# Shaping a nanobody against YraA

The target is the putative cysteine protease YraA: MKILMVLTSHDQLGNTGKLTGFWLEEFAAPYYVFKDAGAEITLASPKGGQPPIDPKSDEPANQTEAMARFKGDPAAQKELANTVMLSDVKADGFDTVFYPGGHGPMWDLVNDRNSIALIESFYNAGKPVAAVCHAPGVLRKVTYQGQPLVKGKRVTGFANSEEEAVHLTEVVPFLVEDELKRLGGHYEKAGDWADFTIVDGRLITGQNPASSTSAAKELLKLLNA

The starting nanobody, numbered sequentially rather than by an antibody scheme: QVKLQQSGGGLVQPGGSLRLSCAASESLDISTAMGWYRQAPGNQRELVATINFFRRTKYADSVKGRFTISRDNAKNTVYLQMNNLEPGDTAVYYCNLEISLDGGETENYWGQGTQVTVSS

Computed backbone of the complex, before any changes:
């Protein structure tokens, strides 16, 4: 199995003066689910090199078992420091693509022409696409057969109530829940911070960081089917 | 400065239950973890349970399966539900708020303490 993981290159949390990036657990948990299944993993980002980690994701309060494993894994750290440029990646080389979230994707990946075209290439080739947390927002400009990809699909993503709970409703460029609904997606959610993943055919979406492991496991099920 | 207002506690028979509450005076964010520690006479303060903003929990082995920590972020409040209490649970229980700061440092705030006594 050849799995592509796409991470944000964006580190500015709007005009707040604070840093952002990808949420570390949403990389680490899926990475080891895939690695432990024997997958070959390629990491990409719009600018290549080291994608910015949201500093809050690595705070003492937010540590996880997968993150601890990552911190003891120099090989994985080296791979993350040397992501390939997204413009150099094509769907033909991979069986699927996984998008970790965090707030960073909301400013770069959602509008990145290479990301949009890449997702369309995966989906047109019948290959699964997965995204968690804010990353389902990367689907907002993706089309399939002349319509928004998410139209008529069961989907989830970072809920409006979750964005309000972290006090960023007025900072993000758009609300993931509202945007998926606006595009005709059948948005569903569980309670805030619950592990919740939706599989609708080849599209897998997870609500928040707690969904990282389950989203990765559901993706593997599709690949092994 | 954040203040922690504890409530609950008291005297209970072995096998009984108590619920502790602790409210923070300010809004909490994703950089916070809350928890409960306890101190019996003549002993060091020990961890009982912690919970982060996203409700990920950790428990001391001595209380697993009997105690449940939860938090209500809208009320800035953490709870400790204590079931099947044993005499060894007798202690002063302290609420803790840990705030992650820039540079990997932390700031800790403590409640005033609540006595829990399990009579035999």
């Amino acid at each position: 199995m050849k799995i592509l993981m796409v991470l944000t290159s964006h580190d500015q949390l709007g005009n707040t003066g604070k840093l952002t990036g990808f949420w570390l657990e949403e990389f680490a948990a899926p990475y080891y689910v895939f690695k432990d299944a024997g997958a070959e993993i390629t990491l990409a980002s719009p600018k290549g090199g080291q994608p910015p980690i949201d500093p809050k994701s690595d705070e003492p309060a937010n540590q996880t078992e997968a993150m601890a494993r990552f911190k003891g894994d120099p090989a994985a750290q080296k791979e993350l420091a040397n992501t390939v440029m997204l413009s150099d990646v094509k769907a033909d080389g991979f069986d699927t693509v996984f998008y970790p979230g965090g707030h960073g994707p909301m400013w770069d990946l959602v509008n990145d022409r290479n990301s949009i075209a890449l997702i369309e290439s995966f989906y047109n080739a019948g290959k699964p696409v997965a995204a968690v947390c804010h990353a389902p927002g990367v689907l907002r400009k993706v089309t399939y057969q002349g319509q928004p990809l998410v139209k008529g699909k069961r989907v989830t993503g970072f809920a409006n109530s979750e964005e309000e709970a972290v006090h960023l409703t007025e900072v993000v460029p758009f609300l993931v829940e509202d945007e998926l609904k606006r595009l005709g997606g059948h948005y569903e959610k569980a309670g805030d911070w619950a592990d919740f993943t939706i599989v609708d055919g080849r599209l897998i979406t997870g609500q928040n960081p707690a969904s990282s492991t389950s989203a990765a496991k559901e993706l593997l099920k599709l690949l092994n089917a | 400065q954040v203040k922690l207002q504890q409530s609950g506690g008291g005297l209970v028979q072995p096998g009984g239950s108590l619920r502790l509450s602790c409210a923070a005076s300010e809004s909490l964010d994703i950089s916070t973890a809350m928890g409960w520690y306890r101190q019996a006479p003549g002993n060091q303060r020990e961890l009982v349970a912690t919970i982060n903003f996203f409700r990920r929990t950790k428990y001391a082995d001595s209380v697993k399966g009997r105690f449940t920590i939860s938090r209500d972020n809208a009320k800035n409040t953490v709870y400790l539900q204590m079931n099947n209490l044993e005499p060894g649970d007798t202690a002063v229980y302290y609420c803790n708020l840990e705030i992650s700061l820039d540079g990997g440092e932390t700031e800790n705030y403590w409640g005033q303490g609540t006595q829990v006594t399990v009579s035999s």

All structures and binding effects here are predictions, not measurements, and may be mistaken.

## The base of CDR3

The first variant changes the nanobody's glutamate 98 to methionine, in CDR3, and computed binding goes up sharply. Glu98 only grazes the target's Pro60, whereas Met98 rests against both Pro60 and Ala61, and the binder's Ser100 now reaches Pro60 too. These target loop residues have small, nonpolar side chains, which probably suit a flexible hydrophobic partner better than a carboxylate that prefers water. This variant becomes the incumbent, the best design so far and the base for further replacements.

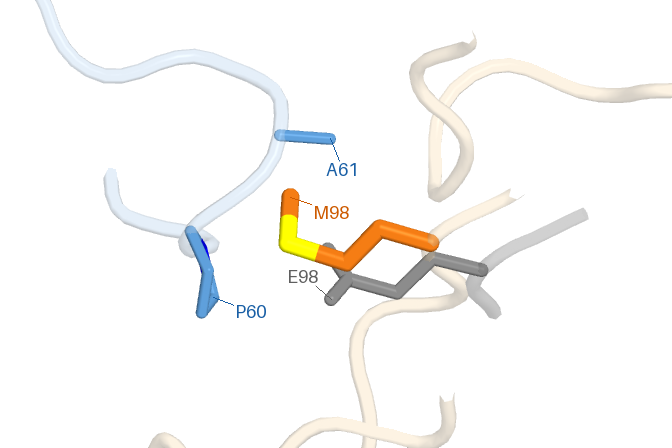
Glutamate 98 to methionine, with the old side chain gray, the new one orange and the target's Pro60 and Ala61 blue. Dashes in these pictures mark polar contacts in a single prediction; a bond that most other predictions lack is treated as absent in the text.

## CDR1 and the aromatic stretch of CDR2

Changing phenylalanine 54 to tyrosine in CDR2, along with glycine 104 to alanine in CDR3, gives a much poorer predicted binder. Phe54 lies against the target's Trp23, Asn62 and Trp193. Tyr54 keeps both tryptophans, hydrogen-bonds to Trp23 and trades Asn62 for Pro209 and Ala210, while position 104 still only brushes the target's Pro60. The binder's Ser31 also loses its hydrogen bond to the target's Lys56. The added hydroxyl may be awkward to accommodate, but either replacement could be responsible.

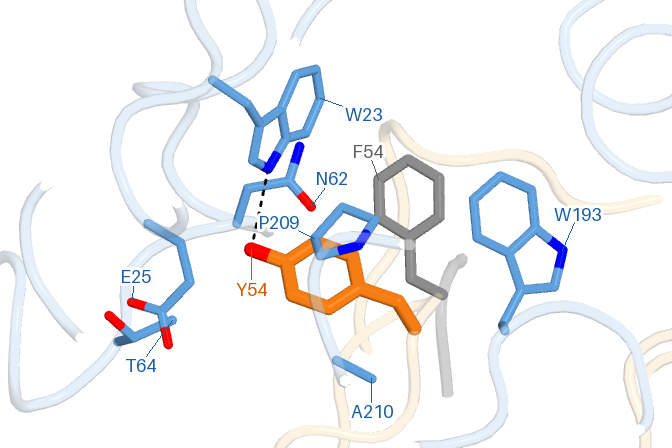
Phenylalanine 54 to tyrosine, among target residues including Trp23, Asn62, Trp193 and Pro209.

With threonine 32 to tyrosine, in CDR1, the design comes out far behind in the prediction. Both side chains make only glancing contact with the target's Ala61, so the contacts do not explain the drop.

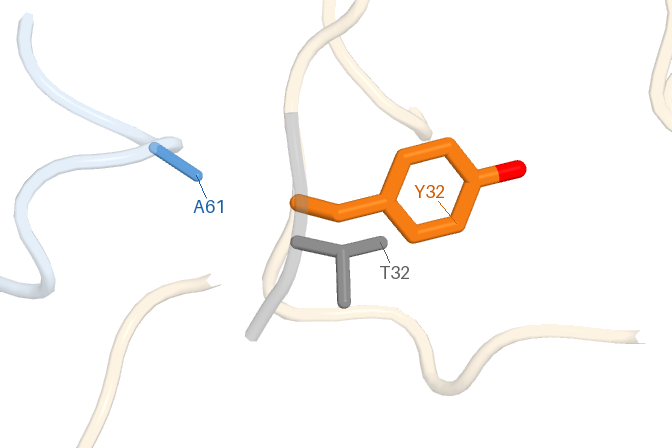
Threonine 32 to tyrosine, beside the target's Ala61.

The next variant pairs isoleucine 30 to asparagine, in CDR1, with phenylalanine 54 to tryptophan, and is predicted to bind much worse. In the incumbent, Ile30 leans on the target's Lys56, and its backbone hydrogen-bonds to the target's Asn62. The variant cannot be placed reliably on the target, so its contacts are unknown. Lost hydrophobic surface at 30 and excess bulk at 54 are both plausible causes.

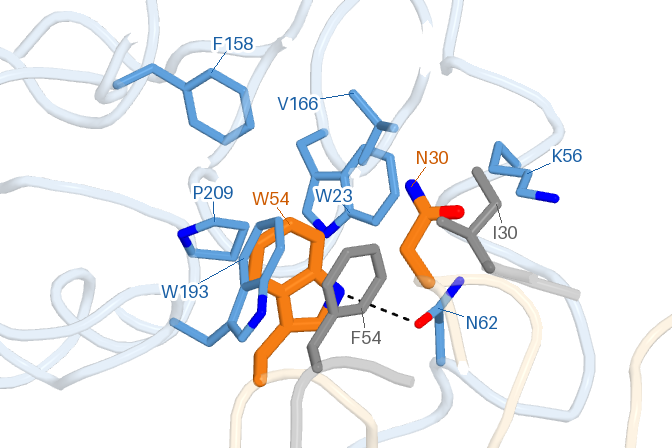
Isoleucine 30 to asparagine and phenylalanine 54 to tryptophan, with the target's Trp23, Lys56, Asn62 and Trp193.

Changing serine 31 to aspartate, in CDR1, sends computed binding steeply down. Ser31 hydrogen-bonds to the target's Lys56 and Glu59, while Asp31 makes neither bond and merely skims Glu59 and Ala61. Repulsion from Glu59 is a likely reason. The backbone bond from the binder's Ile30 to the target's Asn62 also disappears, and a new hydrogen bond from the binder's Asp29 to the target's His167 does not appear to compensate.

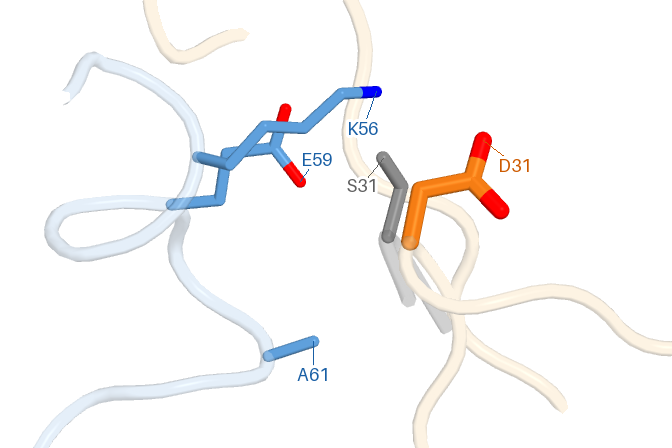
Serine 31 to aspartate, near the target's Lys56, Glu59 and Ala61.

Two CDR2 replacements, phenylalanine 53 to methionine and arginine 55 to serine, together make a far poorer predicted binder. The incumbent's Phe53 sits against the target's Trp193, and its Arg55 just reaches the target's Asp192. No dependable binding arrangement emerges for the variant. Giving up contact between aromatic rings may be costly, although that cannot be separated from the shortening at 55.

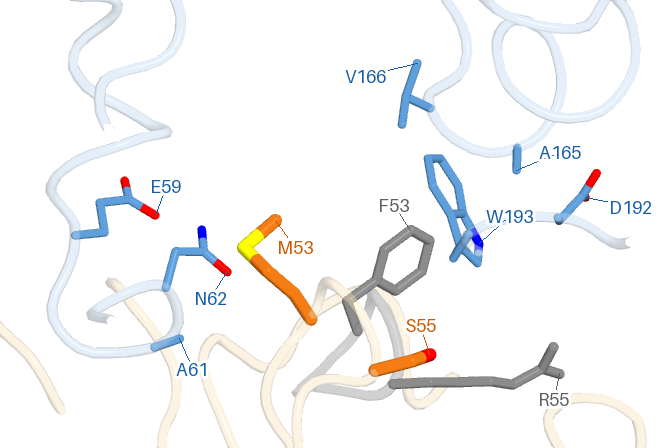
Phenylalanine 53 to methionine and arginine 55 to serine, overlaid on the earlier pose near the target's Asp192 and Trp193.

Combining serine 31 to histidine with phenylalanine 54 to methionine yields a better predicted binder. His31 keeps the hydrogen bond to the target's Glu59 and lies against Lys56 instead of bonding to it. Met54 leaves the target's two tryptophans, retains Asn62 and reaches Glu25, Pro209 and Ala210.

The neighbors adjust as well. The binder's Ile30 and Phe53 pick up the target's Trp193 and Trp23, respectively. Its Asn52 swaps hydrogen bonds with the target's Ala61 and Asn62 for one to the Gln63 backbone, and its Ser100 leaves the target's Pro60. A pliable methionine may let the loops settle more comfortably, but neither replacement is tested alone. Both enter the incumbent.

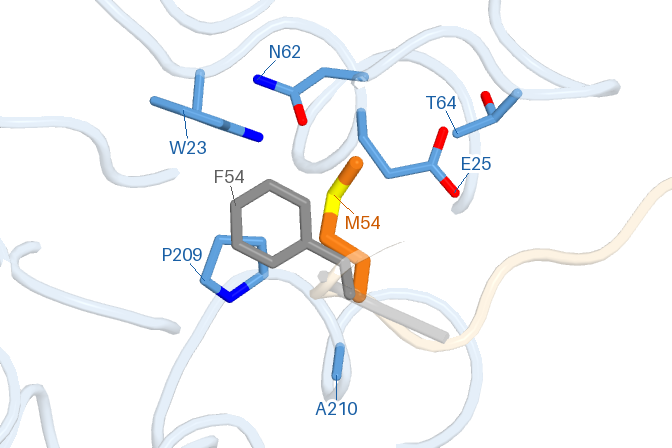
Phenylalanine 54 to methionine, with the earlier binder overlaid on the new pose near the target's Trp23, Glu25, Asn62 and Pro209.

## Around the target's Glu59, Pro60 and Ala61

A variant carrying alanine 33 to tryptophan, in CDR1, and methionine 98 to tyrosine falls far behind in the prediction. The incumbent's Ala33 and Met98 both touch the target's Ala61, with Met98 also covering Pro60. The variant has no trustworthy modelled pose. Two large rings directed at the same small patch may simply crowd it.

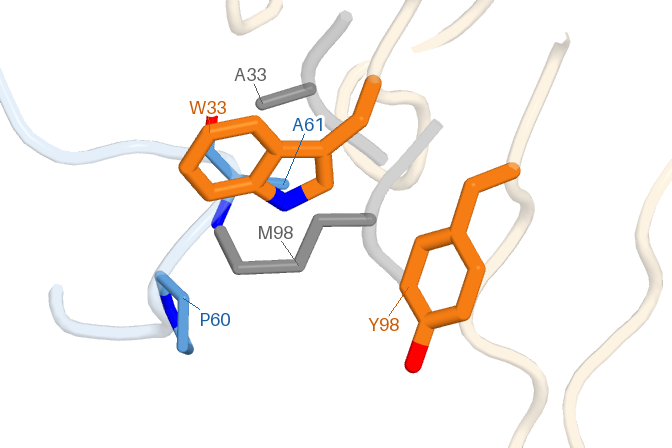
Alanine 33 to tryptophan and methionine 98 to tyrosine, at the target's Pro60 and Ala61.

Returning histidine 31 to serine while changing glycine 104 to glutamine brings computed binding down. Ser31 again hydrogen-bonds to the target's Lys56 and Glu59, Gln104 settles against the target's Pro60, which glycine hardly reaches, and the binder's Ile30 gains the target's Trp23. These added contacts do not account for a loss. The histidine ring's contact with Lys56 may matter, or glycine's backbone freedom may help CDR3.

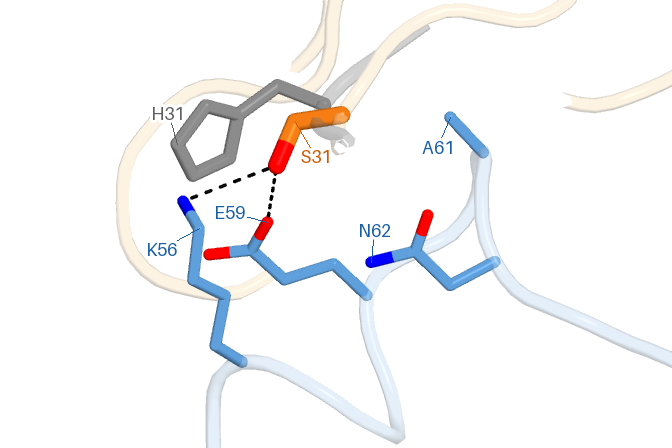
Histidine 31 to serine, with the target's Lys56, Glu59, Ala61 and Asn62.

## CDR2 near the target's Trp193, and the CDR3 flank

With arginine 55 to leucine and, in CDR3, aspartate 102 to glutamate, the design comes out ahead in the prediction. Arg55, which by now hydrogen-bonds to the backbone of the target's Trp193, gives way to a leucine nestled against that residue. Position 102 has no lasting target contact in either form.

The binder's Met54 also gains Trp193, and its Asn52 recovers hydrogen bonds to the target's Ala61 and Asn62, while its Ile30 lets go of the target's Lys56, Val166 and Trp193. Hydrophobic cover for the tryptophan from CDR2 is a reasonable explanation, though a contribution from Glu102 cannot be excluded. The incumbent takes on both replacements.

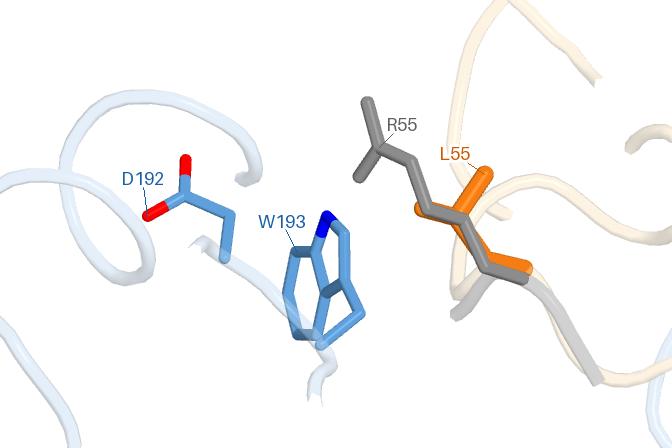
Arginine 55 to leucine, with the earlier binder overlaid on the new pose beside the target's Asp192 and Trp193.

Changing arginine 56 to tyrosine in CDR2 and serine 100 to arginine in CDR3 produces a design predicted to bind far worse. The incumbent's Arg56 forms a salt bridge with the target's Glu25 and rests on Thr64. Its Ser100 fits against the target's Glu59 and Pro60 and hydrogen-bonds to the Ala61 backbone. The variant's placement is uncertain, but it removes a charge partner and puts a long side chain where a small one fits, and either could hurt.

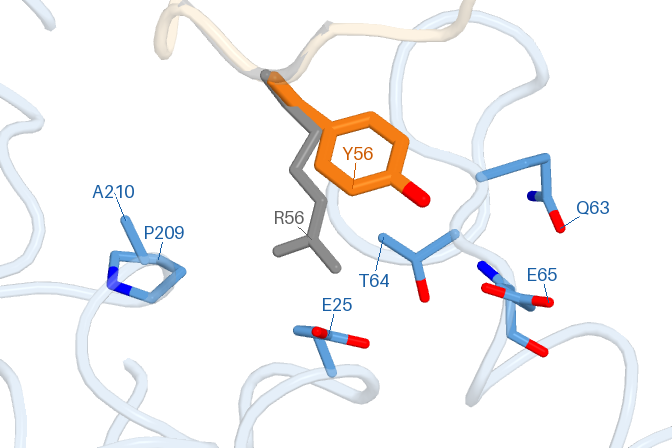
Arginine 56 to tyrosine, overlaid on the earlier pose near the target's Glu25, Gln63 and Thr64.

Next come leucine 55 to valine and glycine 104 to glutamate, and computed binding drops a long way. The shorter Val55 scarcely reaches the target's Trp193, and Glu104, like glycine, only grazes the target's Pro60. The binder's Asn52 again exchanges its bonds with the target's Ala61 and Asn62 for the Gln63 backbone. Its His31 loses close packing with the target's Glu59, though its Ile30 regains the target's Val166 and Trp193. Valine may lack the necessary reach, but the acidic replacement for glycine could share the blame.

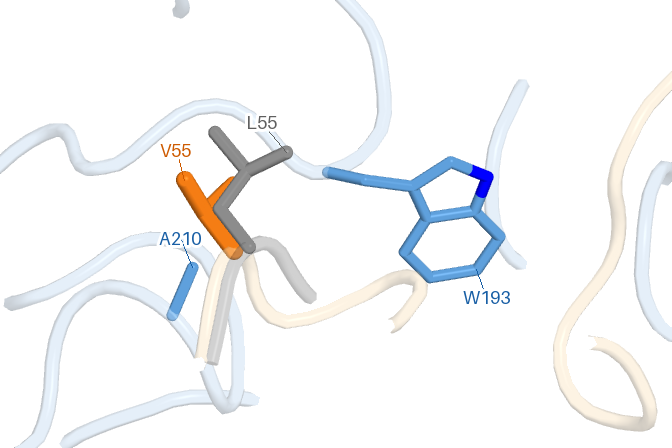
Leucine 55 to valine, with the earlier binder overlaid on the new pose by the target's Trp193 and Ala210.

The variant with alanine 33 to phenylalanine and methionine 98 to phenylalanine is a much poorer predicted binder. Where the incumbent fits against the target's Pro60 and Ala61, this design finds no convincing pose. It echoes the tryptophan and tyrosine pair, and since phenylalanine has no polar group, bulk or rigidity at one or both positions looks like the shared problem.

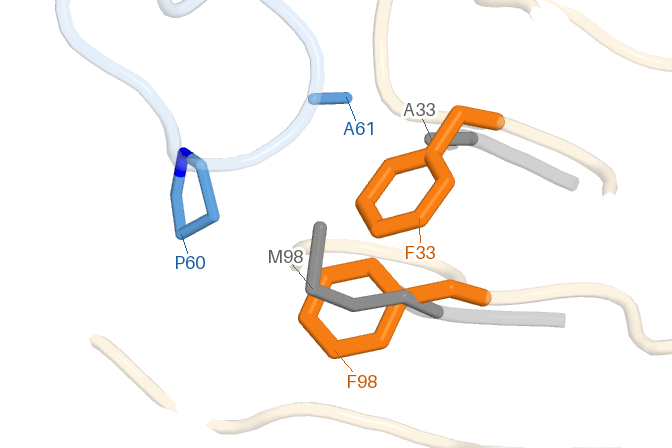
Alanine 33 to phenylalanine and methionine 98 to phenylalanine, at the target's Pro60 and Ala61.

Changing methionine 54 to alanine and serine 100 to alanine leaves the design far behind in the prediction. The incumbent's Met54 spans the target's Trp23 and Trp193, and its Ser100 lies along the target's Glu59, Pro60 and Ala61. The modelled complex is too uncertain to show new contacts. Alanine offers neither methionine's reach nor serine's hydroxyl, so either site could be weakened.

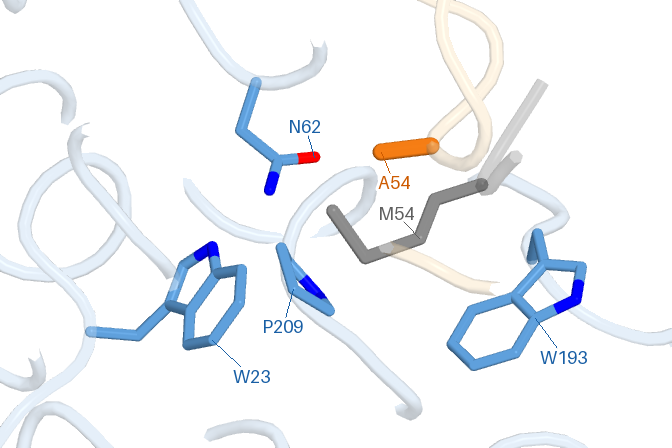
Methionine 54 to alanine, among the target's Trp23, Asn62, Trp193 and Pro209.

## The polar side chains of CDR2

With threonine 32 to serine and, in CDR2, asparagine 52 to leucine, the nanobody is predicted to bind worse. Position 32 remains at the fringe of the target's Ala61. Leu52 touches the target's Asn62, but its side chain cannot reproduce asparagine's hydrogen bonds to that residue and the Ala61 backbone. The binder's Met54 and Arg56 gain packing around the target's Pro209, Glu25 and Ala210, while its Ser100 slips off Pro60. The missing hydrogen bonds are a likely cause, though the two replacements are not separated.

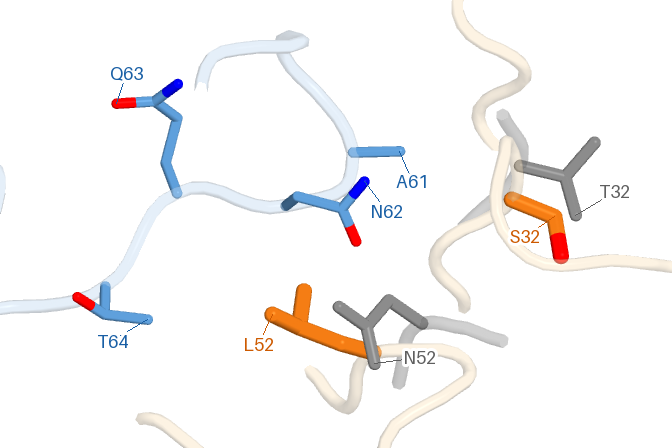
Threonine 32 to serine and asparagine 52 to leucine, along the target's Ala61, Asn62, Gln63 and Thr64.

On its own, arginine 56 to proline lowers computed binding. The salt bridge to the target's Glu25 and the contact with Thr64 vanish, and Pro56 finds no stable partner. The binder's Leu55 shifts from the target's Trp193 to Ala210, its Asn52 loses the bond to the target's Ala61, and its His31 packs less against the target's Glu59. New contacts with the target's Pro209 and Gln63 seem insufficient. Both the lost charge and proline's constrained backbone may contribute.

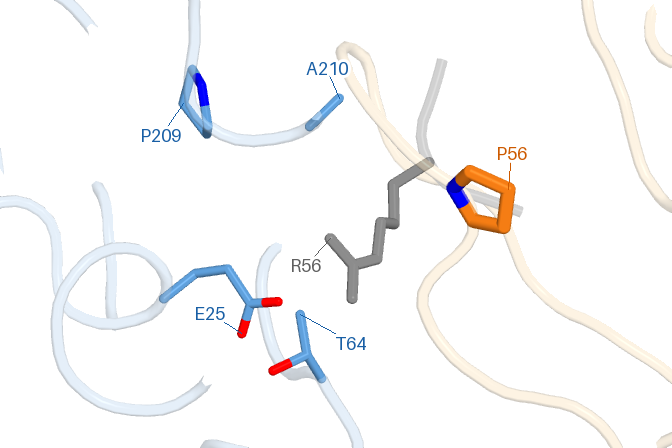
Arginine 56 to proline, with the target's Glu25, Thr64, Pro209 and Ala210.

Changing asparagine 52 to aspartate makes a far poorer predicted binder. Asp52 has nearly the same shape, yet it loses the hydrogen bonds to the target's Ala61 and Asn62 and hardly touches either. The binder's Arg56 also leaves its salt bridge with the target's Glu25 and bonds to the Asn62 backbone. An amide can donate hydrogen bonds and a carboxylate cannot, so the replacement probably strands a charge without a partner.

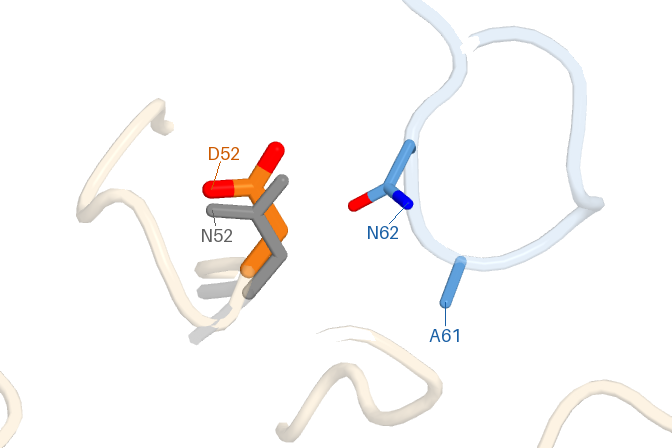
Asparagine 52 to aspartate, beside the target's Ala61 and Asn62.

## The whole interface

The best design overall carries glutamate 98 to methionine, serine 31 to histidine, phenylalanine 54 to methionine, arginine 55 to leucine and aspartate 102 to glutamate. It is predicted to bind far better than the starting nanobody, with a confidently modelled interface.

Its sequence is: QVKLQQSGGGLVQPGGSLRLSCAASESLDIHTAMGWYRQAPGNQRELVATINFMLRTKYADSVKGRFTISRDNAKNTVYLQMNNLEPGDTAVYYCNLMISLEGGETENYWGQGTQVTVSS

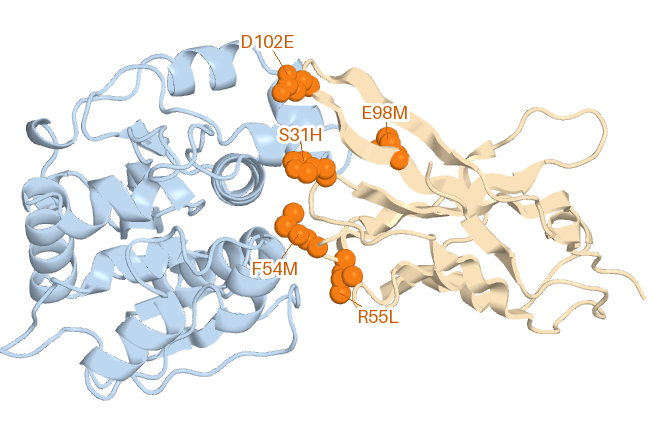
The final complex, with the target pale blue, the binder pale orange and side chains that differ from the start as orange spheres.

At the target's Pro60 and Ala61, the predictions favor a flexible hydrophobic side chain at binder position 98, the only gain traced to a single replacement, with small residues at 33 and 100. Around the target's Trp23 and Trp193, they favor a nonpolar cluster of the binder's Ile30, Phe53, Met54 and Leu55, although that evidence comes from paired replacements.

The preferred polar partners are histidine at binder position 31 for the target's Lys56 and Glu59, a neutral amide at 52 for the target's Ala61 backbone and Asn62, and arginine at 56 for the target's Glu25. In the binder, the predictions argue against aspartate at 31 or 52, tyrosine at 32, proline at 56, and aromatic rings at 33 and 98 together. More tentatively, they favor keeping Gly104 and avoiding short side chains at 54 and 55, where the binder has to reach the target's tryptophans.